Designing a nanobody against a Streptomyces TraR/DksA family regulator

The target is a TraR/DksA family transcriptional regulator from an unclassified Streptomyces, possibly one domain of it: MIMDSPHPEHPPHELSVQQARQWLAREREALQAQLADAERGDQWSESTLLATRTASAQELLTEIDQAAQRLEDGVFGTCERCEKDIPVERLEIRPYVRFCVSCQGLPA

The starting nanobody, numbered sequentially along its chain: EVQLVESGGGLVQTGDSLRLSCAASGSIISNSVSAWFRQAPGKQRELVARVIGGGITYYADFAKVRFTISRDTAKQTVYLQMSSLRPEDTAVYYCAVNYDGVDYWGQGTQVTVSS

Predicted starting complex, target first:
Amino acid sequence: MIMDSPHPEHPPHELSVQQARQWLAREREALQAQLADAERGDQWSESTLLATRTASAQELLTEIDQAAQRLEDGVFGTCERCEKDIPVERLEIRPYVRFCVSCQGLPA
Amino acid sequence: EVQLVESGGGLVQTGDSLRLSCAASGSIISNSVSAWFRQAPGKQRELVARVIGGGITYYADFAKVRFTISRDTAKQTVYLQMSSLRPEDTAVYYCAVNYDGVDYWGQGTQVTVSS
Repeated sequence: MIMDSPHPEHPPHELSVQQARQWLAREREALQAQLADAERGDQWSESTLLATRTASAQELLTEIDQAAQRLEDGVFGTCERCEKDIPVERLEIRPYVRFCVSCQGLPA
Repeated sequence: EVQLVESGGGLVQTGDSLRLSCAASGSIISNSVSAWFRQAPGKQRELVARVIGGGITYYADFAKVRFTISRDTAKQTVYLQMSSLRPEDTAVYYCAVNYDGVDYWGQGTQVTVSS
């Protein structure tokens, strides 16, 4: 019995499945709205900048869908290399991360 | 070591506007996720706004109308334009960046909104 005094100001860094689902849905909705705005301007737009923004939004939608799949598989917020929990603070910055800080950038 | 330094906080009145800046000491703002968080005394830190990829933005519900996140990659700076400030916006505001899998956090800047 080594630790039995939890620190309320520093709770475990975990997101509930419900919070994560809602968070990913809100991100997806925001990206879809921005994509829809770009498409409404398609007939007036010919710029490479608009095409770049559309491609970036589609790429991020793919990342969000993959994160949502990890959530349904029960592995969202878990590092894909070491299986430890990814800190909530890291997920709050970028919810699509697959690795904890220690495993990010390691060779296979 | 790359650092993030927030500035622009201070004491303001209800209804005022304020622009926060977050300067990076290196080239980490391009191709990154940049975000602002805030933490009021005794509360958990909460996301305010995020800007990713080609300028795609996300805002928390309380910020959606009144705040604007932006960035200037030439200056390696992230901004938070806040308008119609209210006492409940009083908090320490933190800049955060995820670049190439690495998380960077600033030290925070205090914003105090008096009635």

Every structure and outcome here is a computed prediction, and none is a measurement.

What happens when the nanobody's Arg50 goes to Asn and Tyr58 to Lys, both in CDR2? Result: the variant ranks lower than the starting design, our template. Neither has a reliable binding pose, so contacts cannot explain the drop.

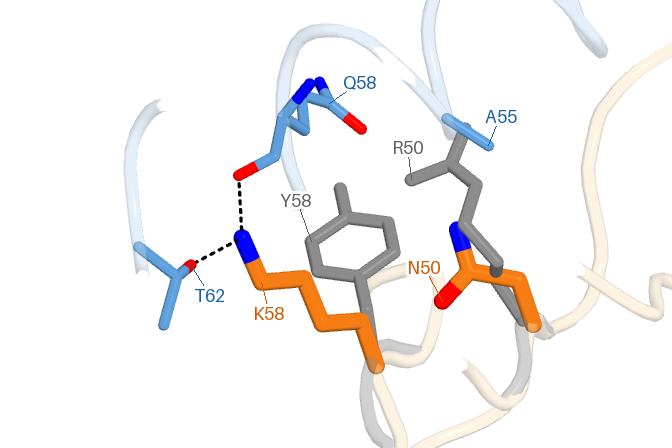
Arg50 to Asn and Tyr58 to Lys, overlaid near target Ala55, Gln58 and Thr62, with old side chains gray, new ones orange and target residues blue. The close-ups each come from a single predicted structure, whose polar contacts are dashed; the discussion ignores those that don't recur across predictions.

How about Ile56 to Leu, also in CDR2? Result: predicted affinity is about unchanged. The mutation only moves a branch on a hydrophobic side chain, and the pose stays uncertain.

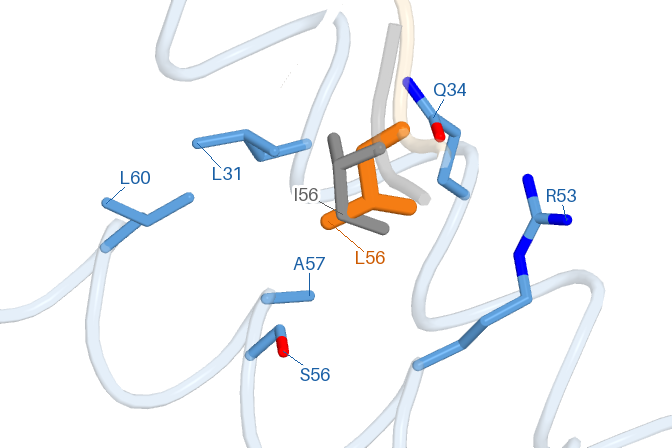
Ile56 to Leu, with target Leu31, Gln34, Ala57 and Leu60.

What do Val97 to Phe and Asp103 to Ile do in CDR3? Result: a predicted loss. The pair adds hydrophobic bulk and removes a charge, but without a trustworthy pose the cause is unclear.

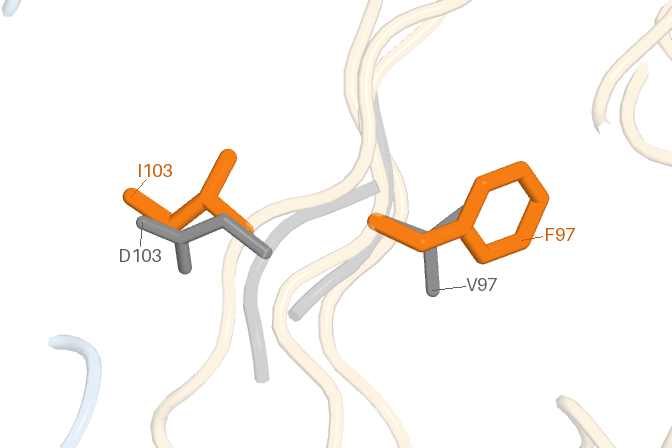
Overlay of Val97 to Phe and Asp103 to Ile, with no target residue in range.

Suppose CDR3's Gly101 goes to Gln? Result: the ranking hardly moves. A polar side chain appears where there was none, and the nanobody's placement remains unresolved.

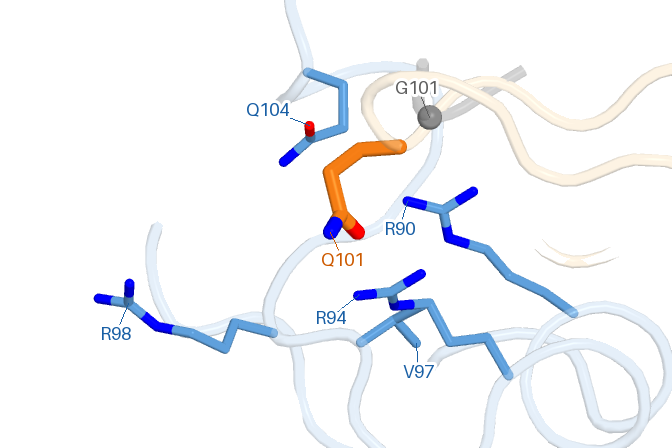
Gly101 to Gln, with target Arg90, Arg94 and Gln104.

What about Ile56 to Asn? Result: no real change in predicted affinity. With no dependable pose, a polar residue and a hydrophobic one look alike here.

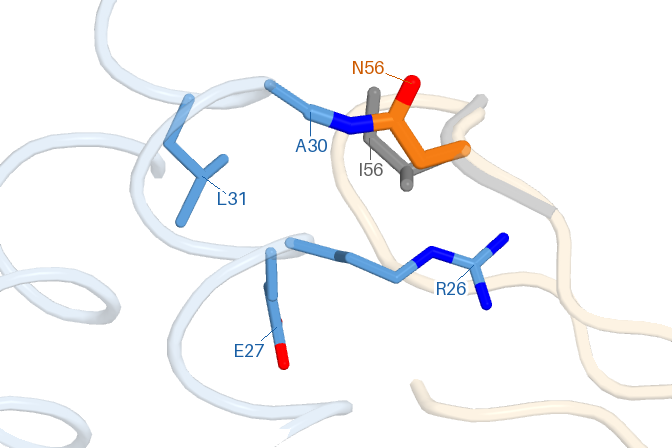
Overlay of Ile56 to Asn, with target Arg26, Glu27, Ala30 and Leu31.

How does Tyr59 to His fare in CDR2? Result: it ranks level with the template. The histidine makes no consistent contact with the target.

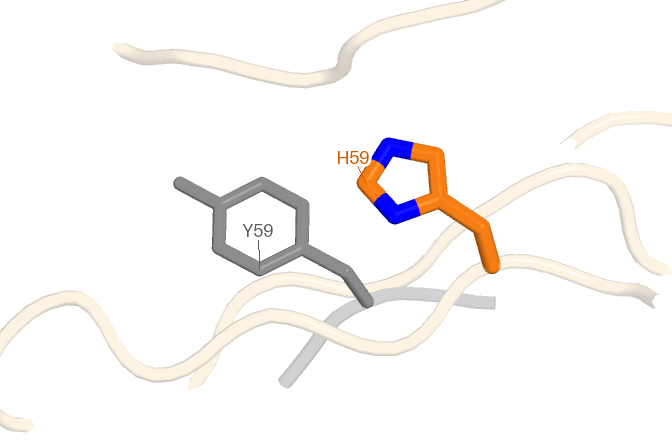
Tyr59 to His, with no target residue in range.

What if Gly101 to Glu is paired with Asp103 to Met? Result: predicted affinity decreases. A negative charge shifts along CDR3, but there is no reliable pose to interpret, and the template is still the starting design.

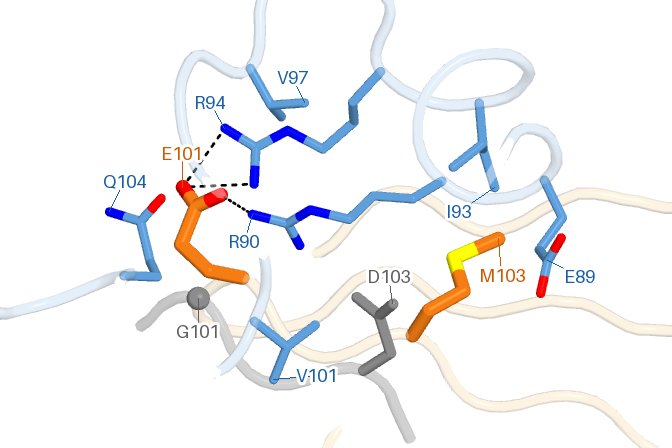
Gly101 to Glu and Asp103 to Met, with target Glu89, Arg90, Ile93 and Arg94.

What comes of Tyr58 to Thr? Result: a predicted gain, and this variant becomes the template. A defined pose now emerges, with Thr58 lying against the target's helical Arg26 and Glu27 and hydrogen bonding to Glu27. A short side chain probably lets CDR2 sit close while holding its hydroxyl within reach of the carboxylate.

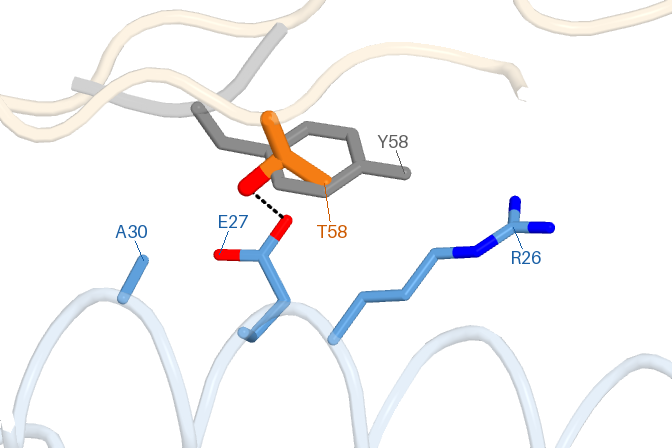
Tyr58 to Thr, with target Arg26, Glu27 and Ala30.

What follows from Gly53 to Gln in CDR2? Result: the variant ranks higher, so Gln53 joins Thr58 in the template. The glycine had no lasting contact, and the glutamine only grazes target Leu60 and Arg94. Elsewhere, the nanobody's Leu47 and Ala60 settle against target Trp23, and its Tyr59 backbone hydrogen bonds to Arg26. The benefit may therefore come from how the whole nanobody is seated.

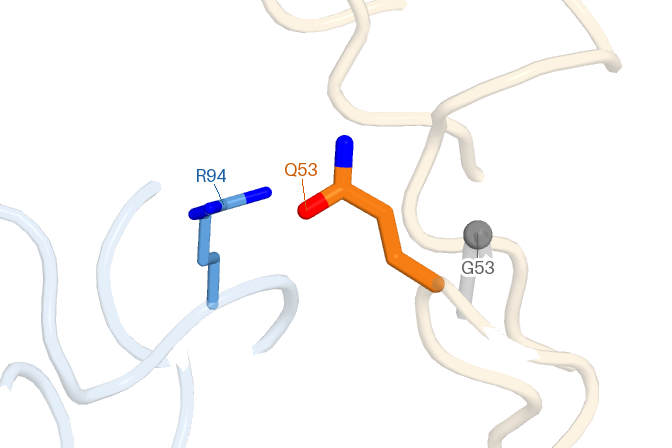
Gly53 to Gln, with target Arg94.

Does Asn31 to Thr in CDR1 make a difference? Result: predicted affinity holds about steady. Neither residue consistently reaches the target, so the template stays.

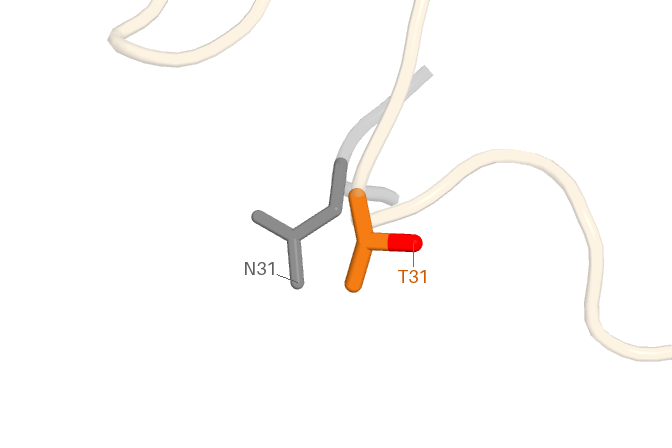
Asn31 to Thr, with no target residue in range.

What is the effect of Ile52 to Val in CDR2? Result: a predicted loss. Isoleucine rests against target Leu31 and Leu60, whereas valine merely brushes Glu27 and Tyr96. The nanobody's Leu47 and Ala60 also leave Trp23. One carbon shorter, valine seems unable to reach the pair of leucines.

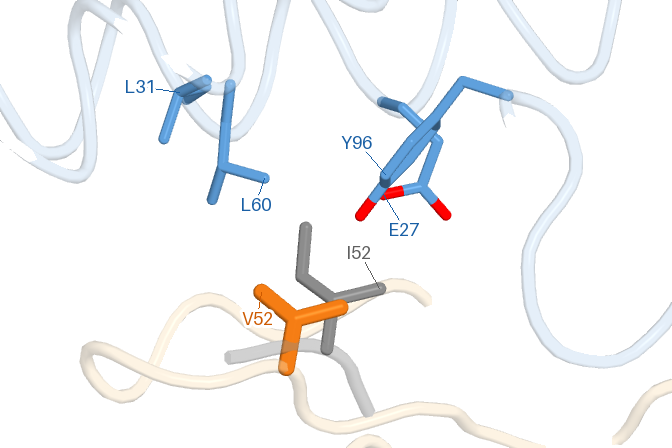
Ile52 to Val, with target Glu27, Leu31, Leu60 and Tyr96.

Now consider Thr58 to Tyr together with Val102 to Thr in CDR3: where does that land? Result: below the template in rank. Tyr58 still meets target Arg26 but loses both the packing and the hydrogen bond with Glu27, while position 102 gives up a faint contact with Arg90. The nanobody's Ile56 picks up target Ala57, but its Tyr59, Ala60 and Asn98 lose contacts with Arg26, Trp23 and Ile93, respectively. This pair alone cannot tell us which mutation is responsible.

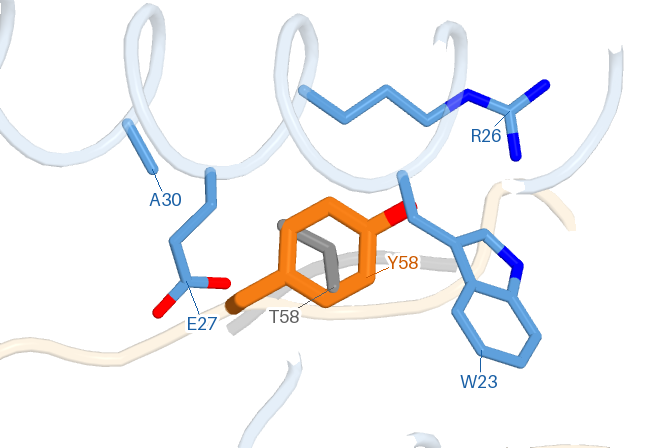
Thr58 to Tyr, with target Trp23, Arg26, Glu27 and Ala30.

What does Gly101 to Thr do? Result: predicted affinity decreases. The glycine backbone hydrogen bonds to target Arg90, and threonine trades that for contact with Gln104. The nanobody's Asn98 gains a hydrogen bond to Arg94, but its Arg50 comes off Pro95 and its Ala60 off Trp23. Glycine's flexibility may help the loop reach Arg90 in this pose, which would fit Gln making no difference before a pose was established.

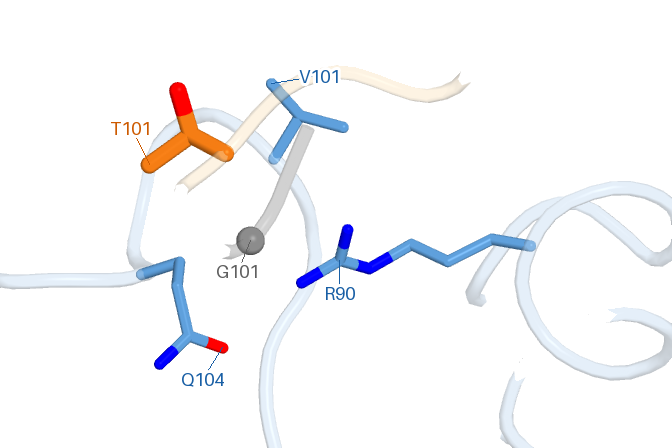
Gly101 to Thr, with target Arg90, Val101 and Gln104.

And Val102 to Thr alone? Result: the ranking is essentially the same, and the template is kept. The light touch on target Arg90 disappears at no evident cost. That points to Thr58 to Tyr as the likely cause of the earlier pair's loss.

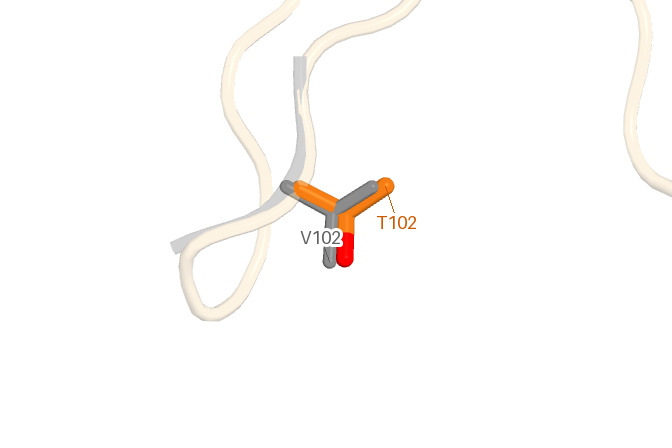
Val102 to Thr, with no target residue in range.

What happens with Arg50 to Asn and Gly54 to Arg in CDR2? Result: a large predicted loss. In the template, Arg50 forms a salt bridge with target Glu27, lies against Glu27 and Pro95, and hydrogen bonds to the backbone of Glu92 and Ile93. Gly54 just skims Gln34. The variant has no reliable pose. Short, neutral asparagine is unlikely to replace that network, though the bulk added at 54 may also contribute.

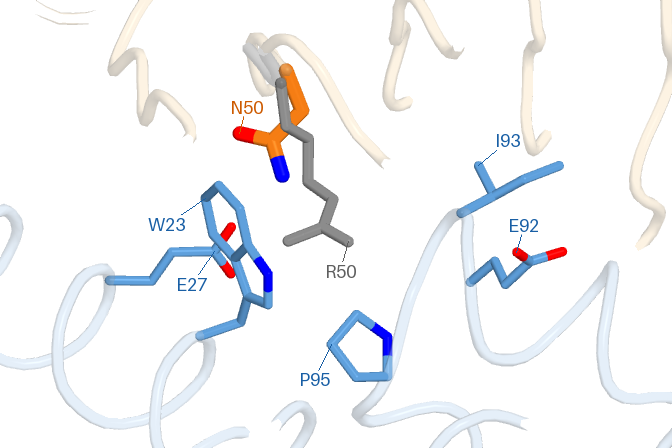
Overlay of Arg50 to Asn, with target Glu27, Glu92, Ile93 and Pro95.

How do Arg50 to Ser and Val102 to Leu compare with the template? Result: the variant ranks far lower, again with no defined pose. Serine lacks arginine's charge and reach. Since Val102 has only marginal contact with target Arg90, position 50 is the likelier cause, although leucine is not tested alone.

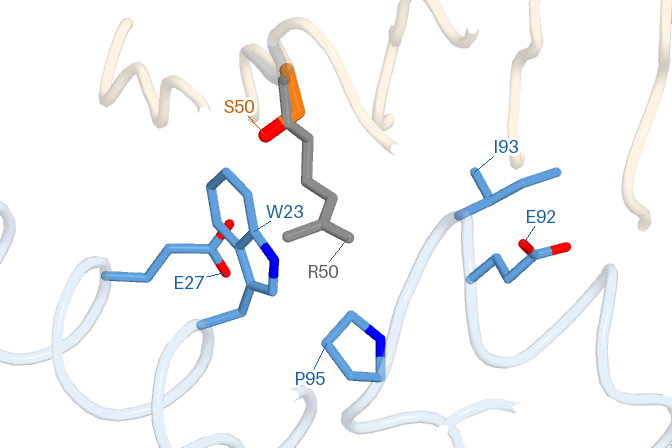
Overlay of Arg50 to Ser, with target Glu27, Glu92, Ile93 and Pro95.

What about Ala96 to Lys, at the base of CDR3? Result: predicted affinity decreases sharply. Alanine's methyl group sits against target Ile93, and with lysine the pose can no longer be trusted. A long, charged side chain probably has no room against this hydrophobic residue.

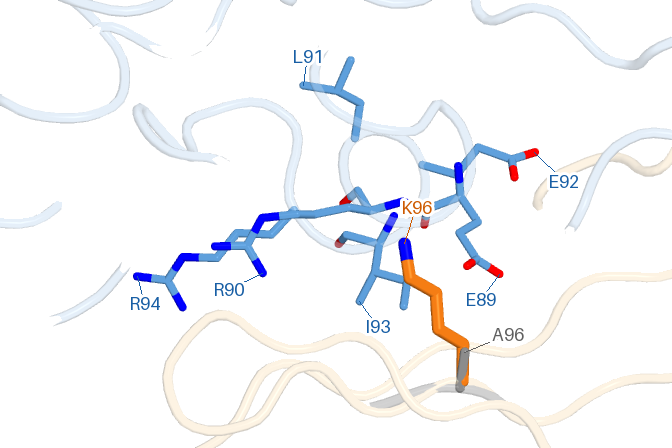
Overlay of Ala96 to Lys, with target Glu89, Glu92, Ile93 and Arg94.

Where does Arg50 to Lys fall? Result: it ranks lower. Lysine keeps the salt bridge to target Glu27 and the hydrogen bonds to the Glu92 and Ile93 backbone, but loses the packing on Glu27 and Pro95. The pose shifts: the nanobody's Phe37 gains Glu89, while Val33 leaves Arg94, Leu47 leaves Trp23, and Arg45 loses its salt bridge to Glu92. Charge may preserve a pose that Asn and Ser cannot, with arginine's broad, flat guanidinium adding a closer fit.

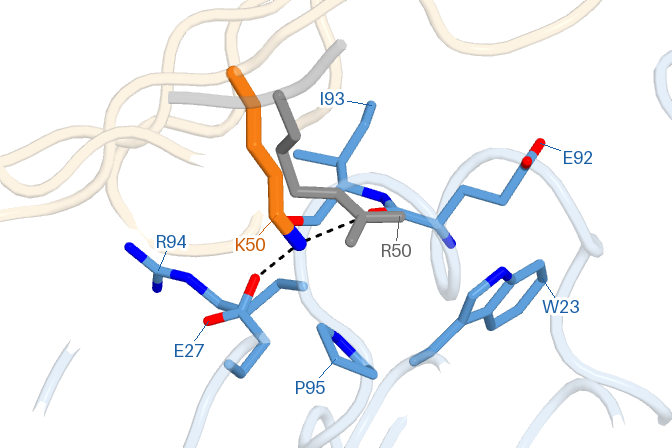
Arg50 to Lys, with target Glu27, Glu92, Ile93 and Pro95.

What do Val33 to Phe in CDR1 and Tyr59 to Met in CDR2 do together? Result: predicted affinity increases greatly, and both mutations enter the template. Valine contacts target Ile93 and Arg94, and phenylalanine extends that to Leu60 and Tyr96. Met59 has no persistent contact, so the backbone hydrogen bond to Arg26 goes.

The pose shifts as well. The nanobody's Phe37 meets Glu89, the Gly54 backbone hydrogen bonds to Gln34, and Asn98 hydrogen bonds to Arg94. Meanwhile, Arg45 loses its salt bridge to Glu92, Thr58 its packing on Glu27, and Ala60 its contact with Trp23. An aromatic ring filling a largely hydrophobic patch is a plausible explanation for the gain, but neither mutation is tested alone.

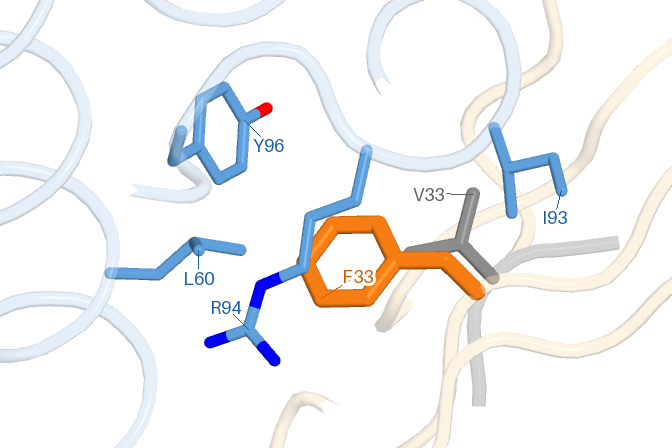
Val33 to Phe, with target Leu60, Ile93, Arg94 and Tyr96.

The best design overall carries Phe33, Gln53, Thr58 and Met59. It ranks far above the start, and its predicted interface is moderately confident: EVQLVESGGGLVQTGDSLRLSCAASGSIISNSFSAWFRQAPGKQRELVARVIQGGITTMADFAKVRFTISRDTAKQTVYLQMSSLRPEDTAVYYCAVNYDGVDYWGQGTQVTVSS

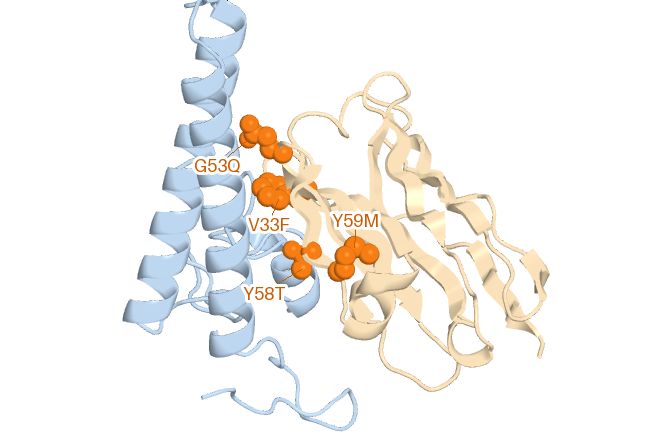
The final complex, with the target pale blue, the nanobody pale orange and side chains that differ from the start as orange spheres.

So what does this target want from a binder? The predictions favor hydrophobic cover for target Ile93. In the final model, the nanobody's Phe33 spans Leu60, Ile93, Arg94 and Tyr96, a small Ala96 fits against Ile93, and framework Phe37 and Trp105 cover Ile93 and Glu89. They also favor two partners for target Glu27: arginine at 50 for a salt bridge, and threonine at 58 for a hydrogen bond. Isoleucine is preferred to valine at 52, and glutamine to glycine at 53, though the latter effect seems indirect.

Around that core, the nanobody's Leu47 and Thr58 rest on target Trp23, Ile56 lies along Ala30, Leu31 and Gln34, and the Gly54 backbone bonds to Gln34. Polar residues suit the charged patch nearby: Arg45 pairs with target Glu89, Asp103 and the Gly101 backbone with Arg90, and Asn98 with Arg94. Several of these roles rest on modelled contacts alone.

The predictions argue against replacing Arg50, even with lysine, and against valine at 52, tyrosine at 58, lysine at 96 or threonine at 101. Positions 31 and 102 appear to tolerate threonine but gain nothing from it.